The target was the PBSX phage terminase small subunit-like N-terminal domain-containing protein: MAKKHLYFNEAERLYIVEQCTIAEIASRLNLGEKTVRLWKEEGDWDRKKKQFLAERQSLAEELFVFARKLARSIMDDWDKGEKVDPGRLYALARLLPLILKVKDYETGIAEKEEKVNVEDVLKKALSEAFGE

The starting design was a 75-residue minibinder: MKSKKEINKIIKKYKKNVKRNIKKLRKFFKELKEEFKKSGYTEKQIKRIEKLMNEIIEDLIKESKKELKKKLKKA

Structure prediction before any mutation:
């Protein structure tokens, strides 16, 4: 029996947002794997997942833009002969691995690693760039 | 009005300054890569970080070229 009217939207959310496997969705919702796979095809969930991940990659791109602007401000200070604030150098150093962590989280590669709270990571990076 | 000789001198100084500052940034990035290696980042992670560093450098060079052209076109 298709339980579509009860579980389709939650299964879709689990697949796209939480990036669960078909087997995990079937197990959590007490559904057959064939049923969930049929819903995936019918709802075009692979395309929607790619779109969702692309939006999260835009956050990593925003962090990269910020890192580039920070590097530019450092160069402008060197060009003026001014001493660069060590906090900005430190912030740039911290941003580089942070961008990769956010990118991995957005693409789902971080599923096997500890989940990262993107807002906390972003907040910390901004605090380090300006808080020093 | 500035002469062509004065304009060329400004261009040369600007390019020299950009080159010097990019060199300083590359040196900083090189030192940072060594710190990441000591901190236990894998070679794959270091290569990914290096790619970001290179992208930043390339973008800054492009921005500097655009800025110079903009200053020279200003009436």

The site was a helical surface of the target, with a hydrophobic stretch (F64, M75, W78, L89, L92, A93, L96, P97, I99, L100) bordered by charged residues (R68, R72, D76, D79, D104). Binder helix 1 ran from target D79 to P97, and helix 2 returned from target D104 past F64 to R72. Every structure and every effect on binding described here was computed by a model that predicts complexes and judges their interfaces, and none was measured. Substitutions always refer to the binder, and each mutant was made from and compared with the running best, initially the starting design.

The first mutant was I22->V/K24->M/F29->I/R48->L. The original residues lay against target M75, W78, L92 and L100, respectively, and R48 also formed a salt bridge with target D104. The modelled interface deteriorated sharply. No reliable placement of the binder emerged, perhaps because packing changed on both helices at once.

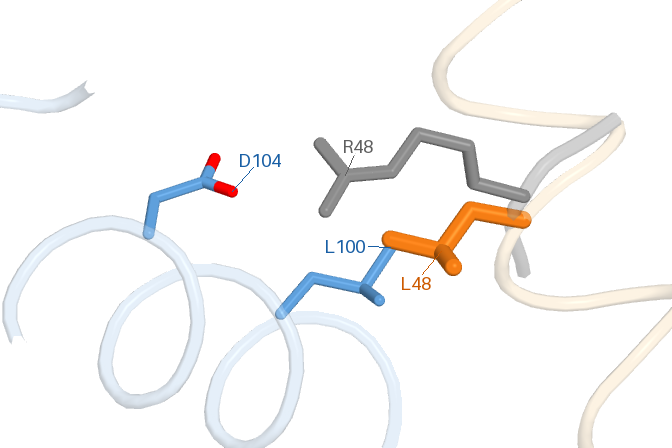
R48->L near target L100 and D104, overlaid on the earlier pose, with the old side chain gray, the new one orange and target residues blue. Only one of the repeated predictions is pictured each time, with dashes for its possible hydrogen bonds; the text goes by what most predictions agree on, which may be fewer bonds.

In N17->T/I56->V/D59->N, the old residues had provided a hydrogen bond to target D79, packing against target F64 and a salt bridge to target R68. By the model, this mutant was far less likely to bind. Its position was uncertain, but valine's shorter reach and asparagine's lack of charge could both have weakened helix 2's hold.

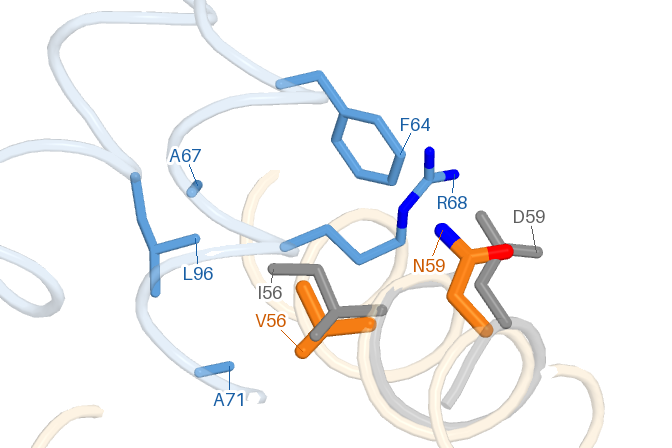
I56->V and D59->N near target F64 and R68, overlaid on the earlier pose.

F28->Y/R48->Y/I56->V/E63->D altered the packing of F28 and I56 against target L89 and F64, and the pairing of R48 and E63 with target D104 and R68. A large deterioration of the modelled interface followed. Without a dependable structure, the loss could not be traced to one substitution.

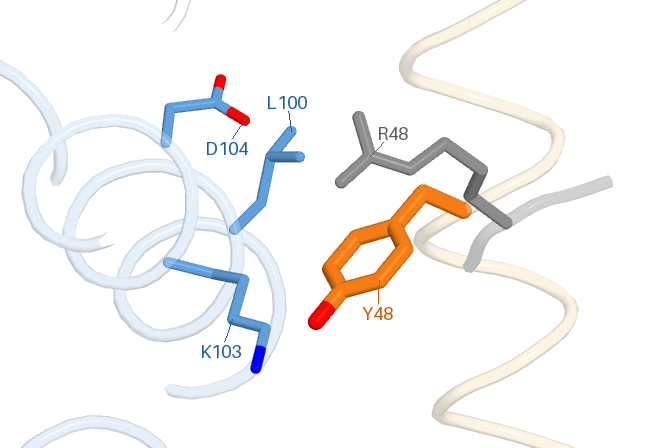
R48->Y beside target L100, K103 and D104.

Next came N21->T/D59->N/E63->D. N21 had touched target M75 and W78 and hydrogen-bonded to the M75 backbone, while both acids had paired with target R68. Binding became much less likely in the model, which found no settled arrangement. Neutralizing one acid and shortening the other plausibly left that arginine poorly matched.

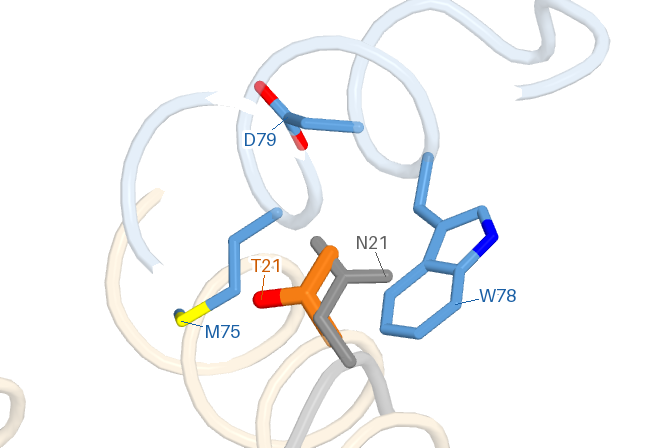
N21->T beside target M75, W78 and D79.

I22->K/F28->Y/L32->K/Y41->M replaced residues resting on target M75, L89, A93 and P97, respectively. The modelled interface deteriorated greatly. Y28 and M41 kept their partners, and Y28 added a hydrogen bond to the backbone of target Y90, but K22 made no consistent contact and K32 only grazed the target. Binder N17 also lost its hydrogen bond. The lysines probably suited these nonpolar patches poorly, since burying a charge is costly.

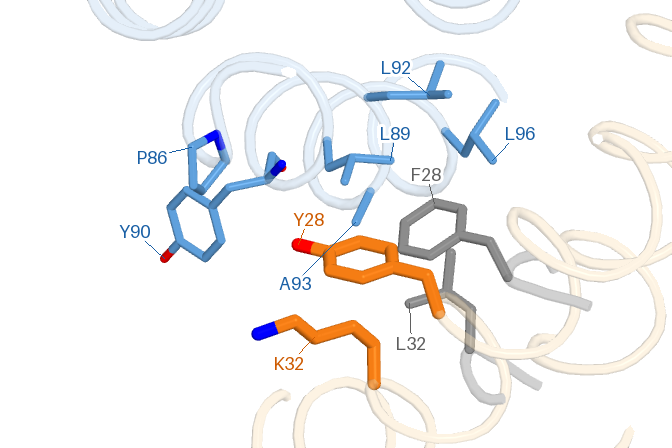
F28->Y and L32->K near target L89, Y90 and A93.

In L32->I/F36->Y/R48->Q/E55->F, the old residues had touched target A93, P97, L100 and F64, with R48 also bridging to target D104. The modelled interface was essentially unchanged in quality, and the starting design stayed the running best. Each new residue kept the old packing partner, Y36 hydrogen-bonded to the backbone of target A93, and F55 reached target R68. The salt bridges from binder positions 48 and 63 disappeared, as did hydrogen bonds from N17 and N21. Gains seemed to offset losses, suggesting that none of those polar links was indispensable.

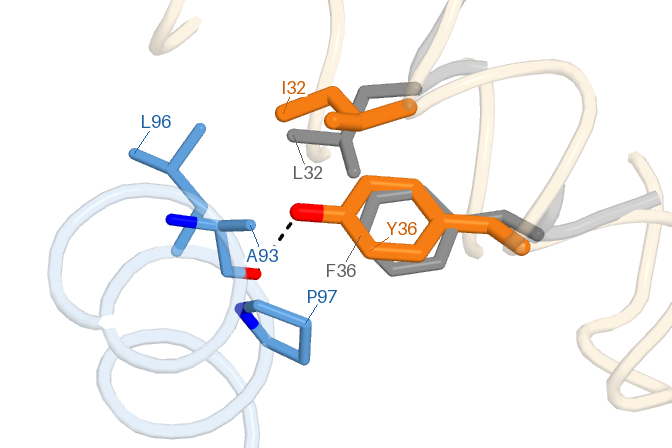
F36->Y and L32->I beside target A93, L96 and P97.

Q45->M/R48->A/E63->F/E67->A exchanged polar helix 2 residues for nonpolar ones. Q45 and E67 had brushed target L100 and R72, while R48 and E63 had paired with target D104 and R68. The model rated binding far less likely and could not place the binder securely. Removing several charges opposite the site's charged border may have been too much at once.

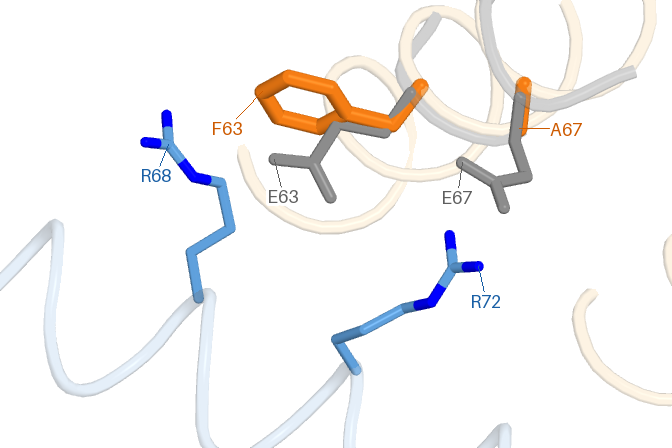
E63->F and E67->A near target R68 and R72, overlaid on the earlier pose.

In R20->N/N21->D/L52->N/E63->Q, R20 had skimmed target W78 and D79, N21 had engaged target M75 and W78, and E63 had paired with target R68. L52 had nestled among target F64, L96, I99 and L100. The modelled interface deteriorated severely, leaving no trustworthy pose. A polar amide in the leucine's hydrophobic pocket was a likely contributor.

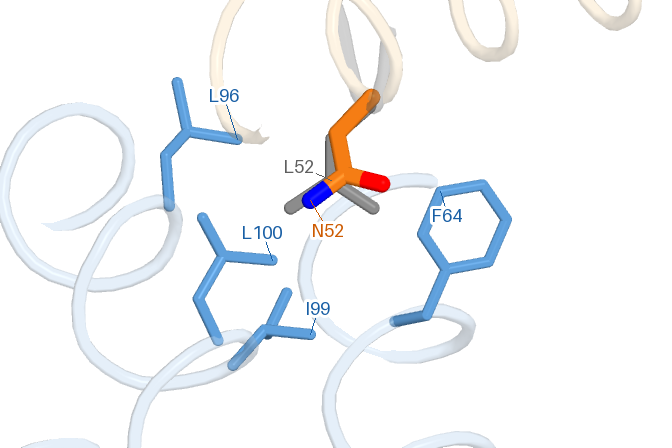
L52->N among target F64, L96, I99 and L100, overlaid on the earlier pose.

R20->L/L52->Q/E55->G changed the same pocket leucine and the peripheral R20, along with E55, which had leaned on target F64. Predicted binding became far less likely, and the placement was unclear. Glutamine presumably matched the pocket poorly, and glycine may have loosened the helix.

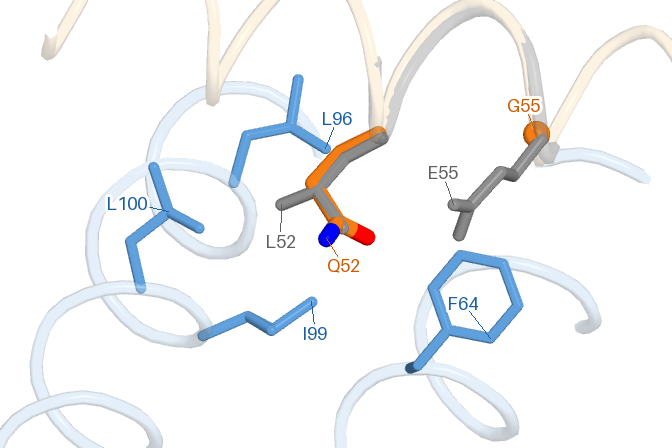
L52->Q and E55->G near target F64 and L96, overlaid on the earlier pose.

I22->V/K24->S/F28->I/L60->A shrank the helix 1 residues facing target M75, W78 and L89, and also L60, which had covered target A71, R72 and M75. This mutant was much less likely to bind, by the model. No clear complex formed, possibly because too much packing was removed around target M75 and W78.

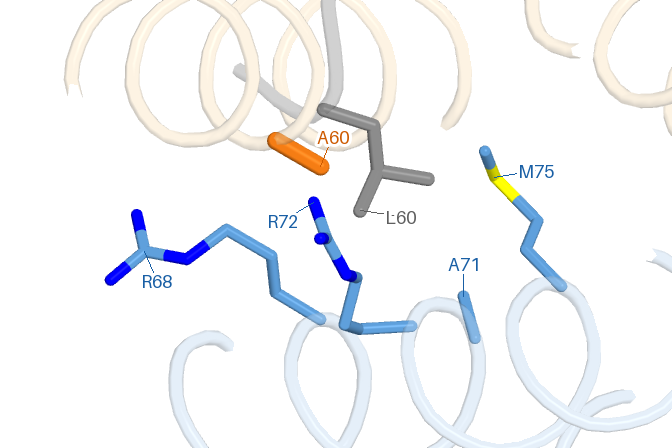
L60->A near target A71, R72 and M75, overlaid on the earlier pose.

In I22->A/K24->R/Q45->E/S64->Y, I22 and K24 had rested on target M75 and W78, whereas Q45 and S64 had scarcely reached target L100 and R72. The modelled interface improved, and this mutant became the running best. Binder Y64 lay against target R72 and M75 and hydrogen-bonded to target R72 and D76. R24 stayed on target W78, while A22 and E45 made only marginal contact. Nearby, binder L25 reached target M75 and binder E67 paired with target R72, although N21 left target W78. Tyrosine, offering both a ring and a hydroxyl to this mixed surface, was a plausible contributor, but it was not tested alone.

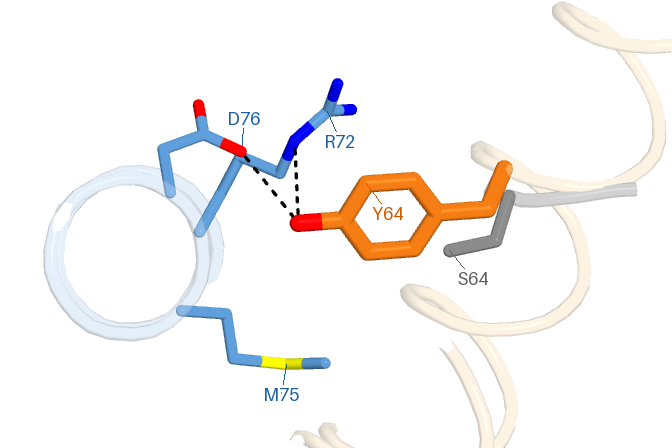
S64->Y beside target R72, M75 and D76.

V18->L/F28->I/L32->M followed on that background. V18 had grazed target M75, and F28 and L32 had touched target L89 and A93. By the model, binding became more likely, so these substitutions joined the running best. L18 remained marginal, but I28 spanned target W78 and L89, and M32 spread across target L89, L92 and A93. Binder N21 regained target W78 and F36 reached target A93, while R20 lost a salt bridge to target D79. Together the new side chains probably fitted helix 1 more closely to the hydrophobic stretch. F28->I had also appeared in a mutant that fared badly, so its company mattered.

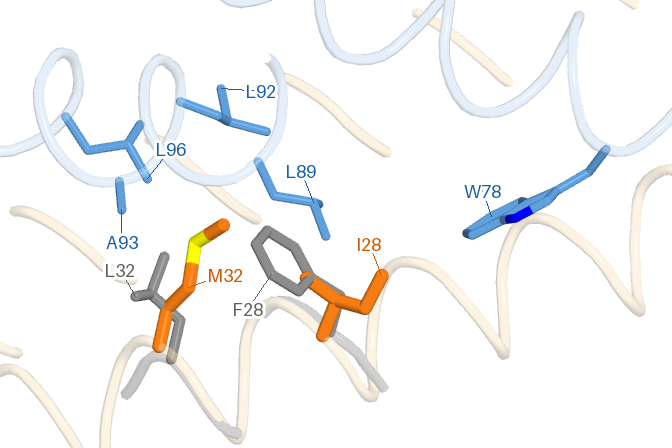
L32->M and F28->I beside target W78, L89, L92 and A93.

R24->L/F36->W/E67->A replaced the arginine on target W78, the phenylalanine on target A93 and P97, and the glutamate paired with target R72. The modelled interface deteriorated steeply, with no credible pose. Tryptophan may have been too bulky, and the missing salt bridge may have added to the cost.

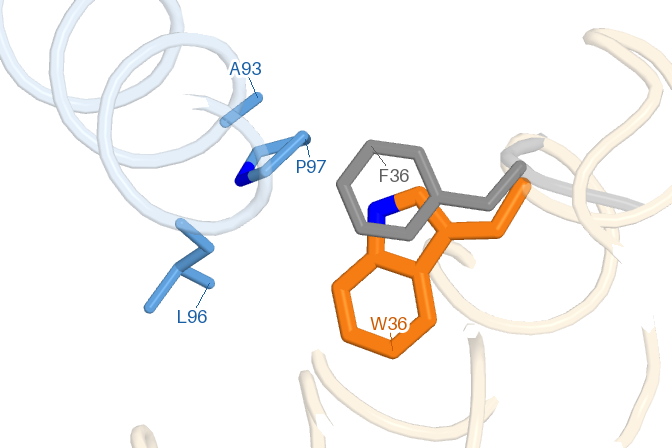
F36->W near target A93, L96 and P97, overlaid on the earlier pose.

In R24->I/E63->D/Y64->H, R24 had covered target W78, E63 had bridged to target R68 and R72, and Y64 had hydrogen-bonded to target R72 and D76. The model judged binding far less likely. The geometry was unresolved, though each shorter side chain could have fallen short of its partners.

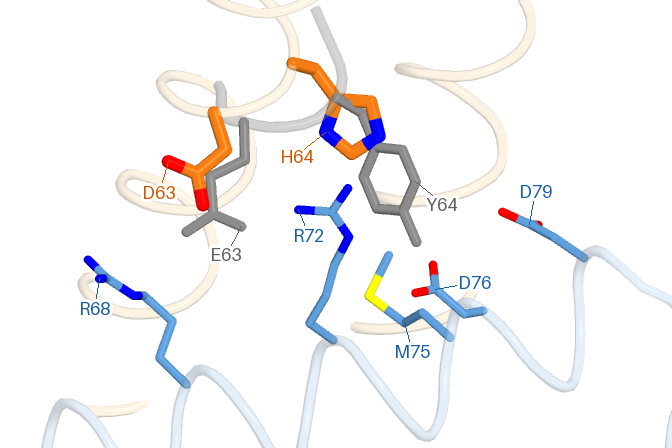
Y64->H and E63->D near target R68, R72 and D76.

L18->Y/E55->R/D59->S/L60->A involved L18 at the edge of target M75, E55 on target F64, D59 paired with target R68, and L60 against target R68, A71, R72 and M75. Here the modelled interface deteriorated heavily. Y18 hydrogen-bonded to target R72 and D76, and S59 to target R68, but A60 hardly reached the surface and R55 sat near the like charge of target K103. Lost packing and poorer charge matching apparently outweighed the new hydrogen bonds.

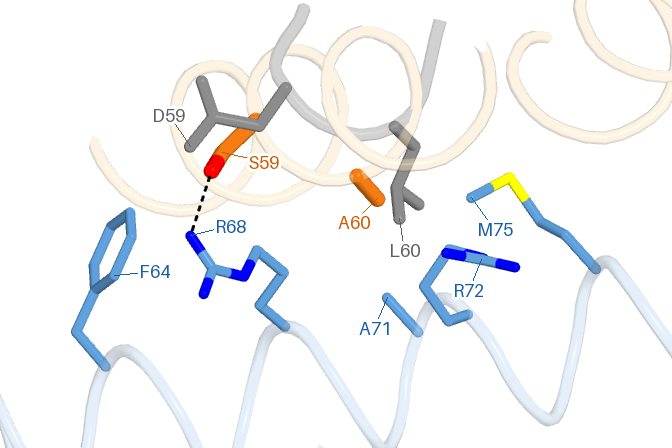
L60->A and D59->S near target R68, A71, R72 and M75.

Before I49->A/D59->E/E63->A/Y64->F, I49 had lain on target L96 and P97, both acids had paired with target R68, and E63 and Y64 had engaged target R72. The mutant was far less likely to bind, by the model, and its orientation was doubtful. Phenylalanine lacks the hydroxyl for hydrogen bonding to target R72 and D76, but the two truncations to alanine could have mattered as much.

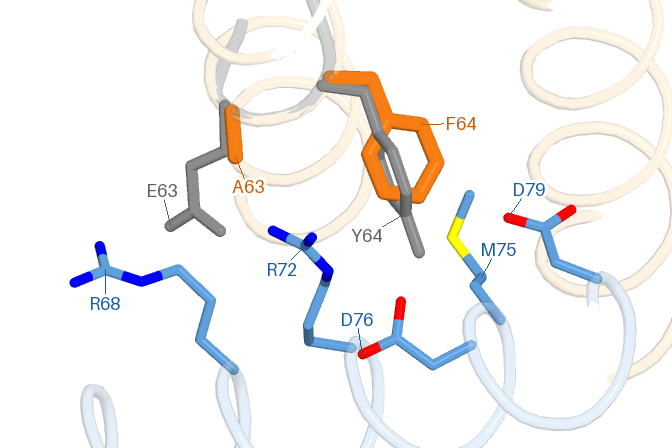
Y64->F and E63->A near target R68, R72 and D76, overlaid on the earlier pose.

L25->Y/I49->K/E55->M/I56->V changed L25 on target M75 and W78, I49 on target L96 and P97, and two residues on target F64. The modelled interface suffered a large decline, and no convincing complex remained. A lysine facing nonpolar residues was one possible cause. Every mutant carrying I56->V had fared badly, though always alongside other substitutions.

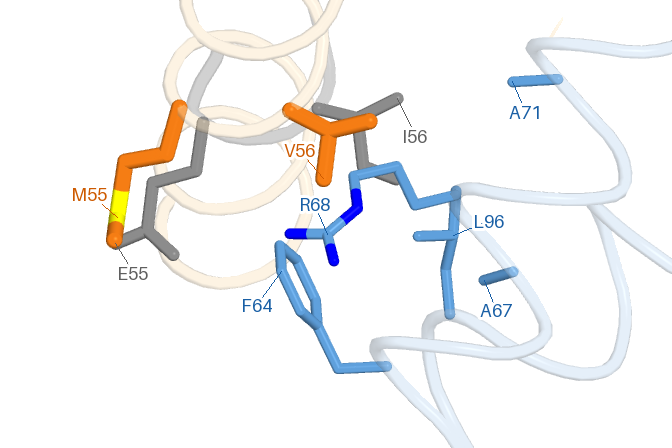
I56->V and E55->M near target F64 and R68, overlaid on the earlier pose.

I56->L/D59->E/E63->D kept the chemical class of the residue on target F64 and of the acids facing target R68 and R72. The modelled interface deteriorated. L56 and E59 both touched target F64 and R68, but E59 made no salt bridge and D63 paired only with R68. Binder Y64 also lost hydrogen bonds to target R72 and D76. Side-chain length and shape therefore seemed to matter even with charge conserved.

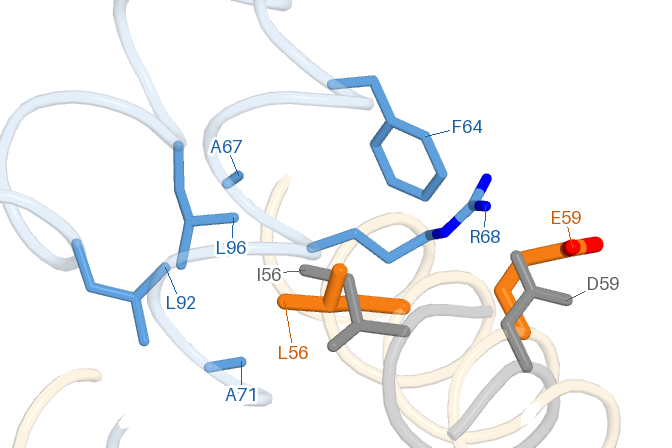
I56->L and D59->E beside target F64 and R68.

F29->W/L52->V/D59->T altered the contact with target L92, the leucine in the pocket beside target F64 and L96, and a salt bridge to target R68. Binding was much less likely according to the model, which gave no firm placement. Valine may have underfilled the pocket, although the larger ring and the missing charge were also possible causes.

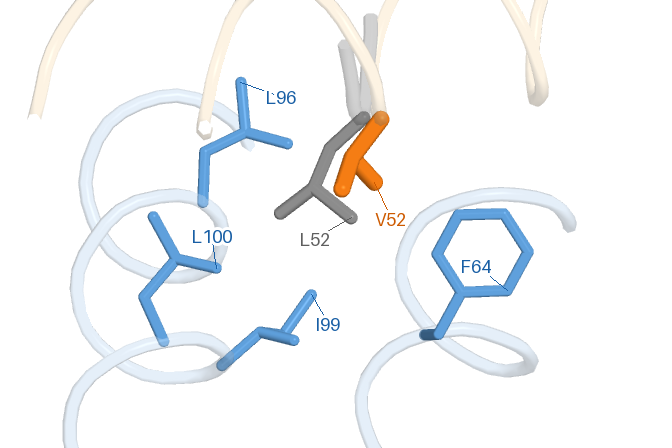
L52->V among target F64, L96, I99 and L100, overlaid on the earlier pose.

The best design overall combined I22->A/K24->R/Q45->E/S64->Y with V18->L/F28->I/L32->M. By the model, it was more likely to bind than the starting design, and its interface was predicted with confidence.

Its sequence was: MKSKKEINKIIKKYKKNLKRNAKRLRKIFKEMKEEFKKSGYTEKEIKRIEKLMNEIIEDLIKEYKKELKKKLKKA

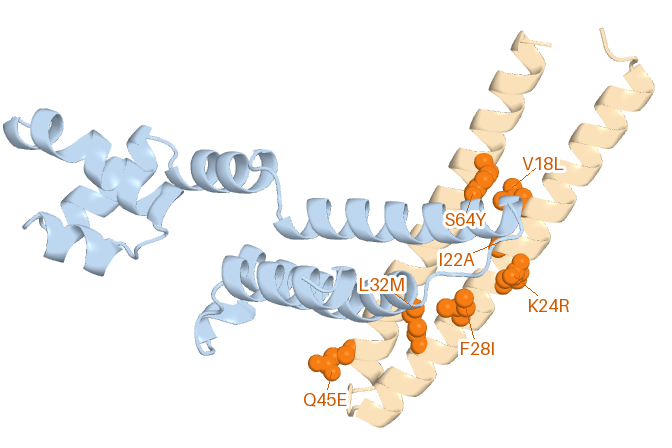
The whole final complex, with the target pale blue, the binder pale orange and side chains differing from the start as orange spheres.

The predictions favored a binder that covered the target's hydrophobic stretch with closely fitting nonpolar side chains, although preferences at single positions remained inferences because substitutions always came in groups. On helix 1, that meant L25 and I28 around target W78, F29 and a flexible M32 around target L92, and an aromatic residue at 36 beside target P97, supported by loop residue Y41. On helix 2, it meant I49, L52, M53 and I56 over the patch around target F64 and L96, and a full-sized L60 against target A71 and M75.

At the border, the predictions favored polar groups of matching charge and reach: binder D59, E63 and E67 opposite target R68 and R72, a tyrosine at binder position 64 for target R72 and D76, and binder N21 and R24 beside target W78 and D79. The salt bridge to target D104 appeared replaceable. The changes to avoid were polar or charged residues at binder positions 32, 49 and 52, smaller side chains at 52, 56 and 60, and removing or resizing several of the acids that faced the target's arginines.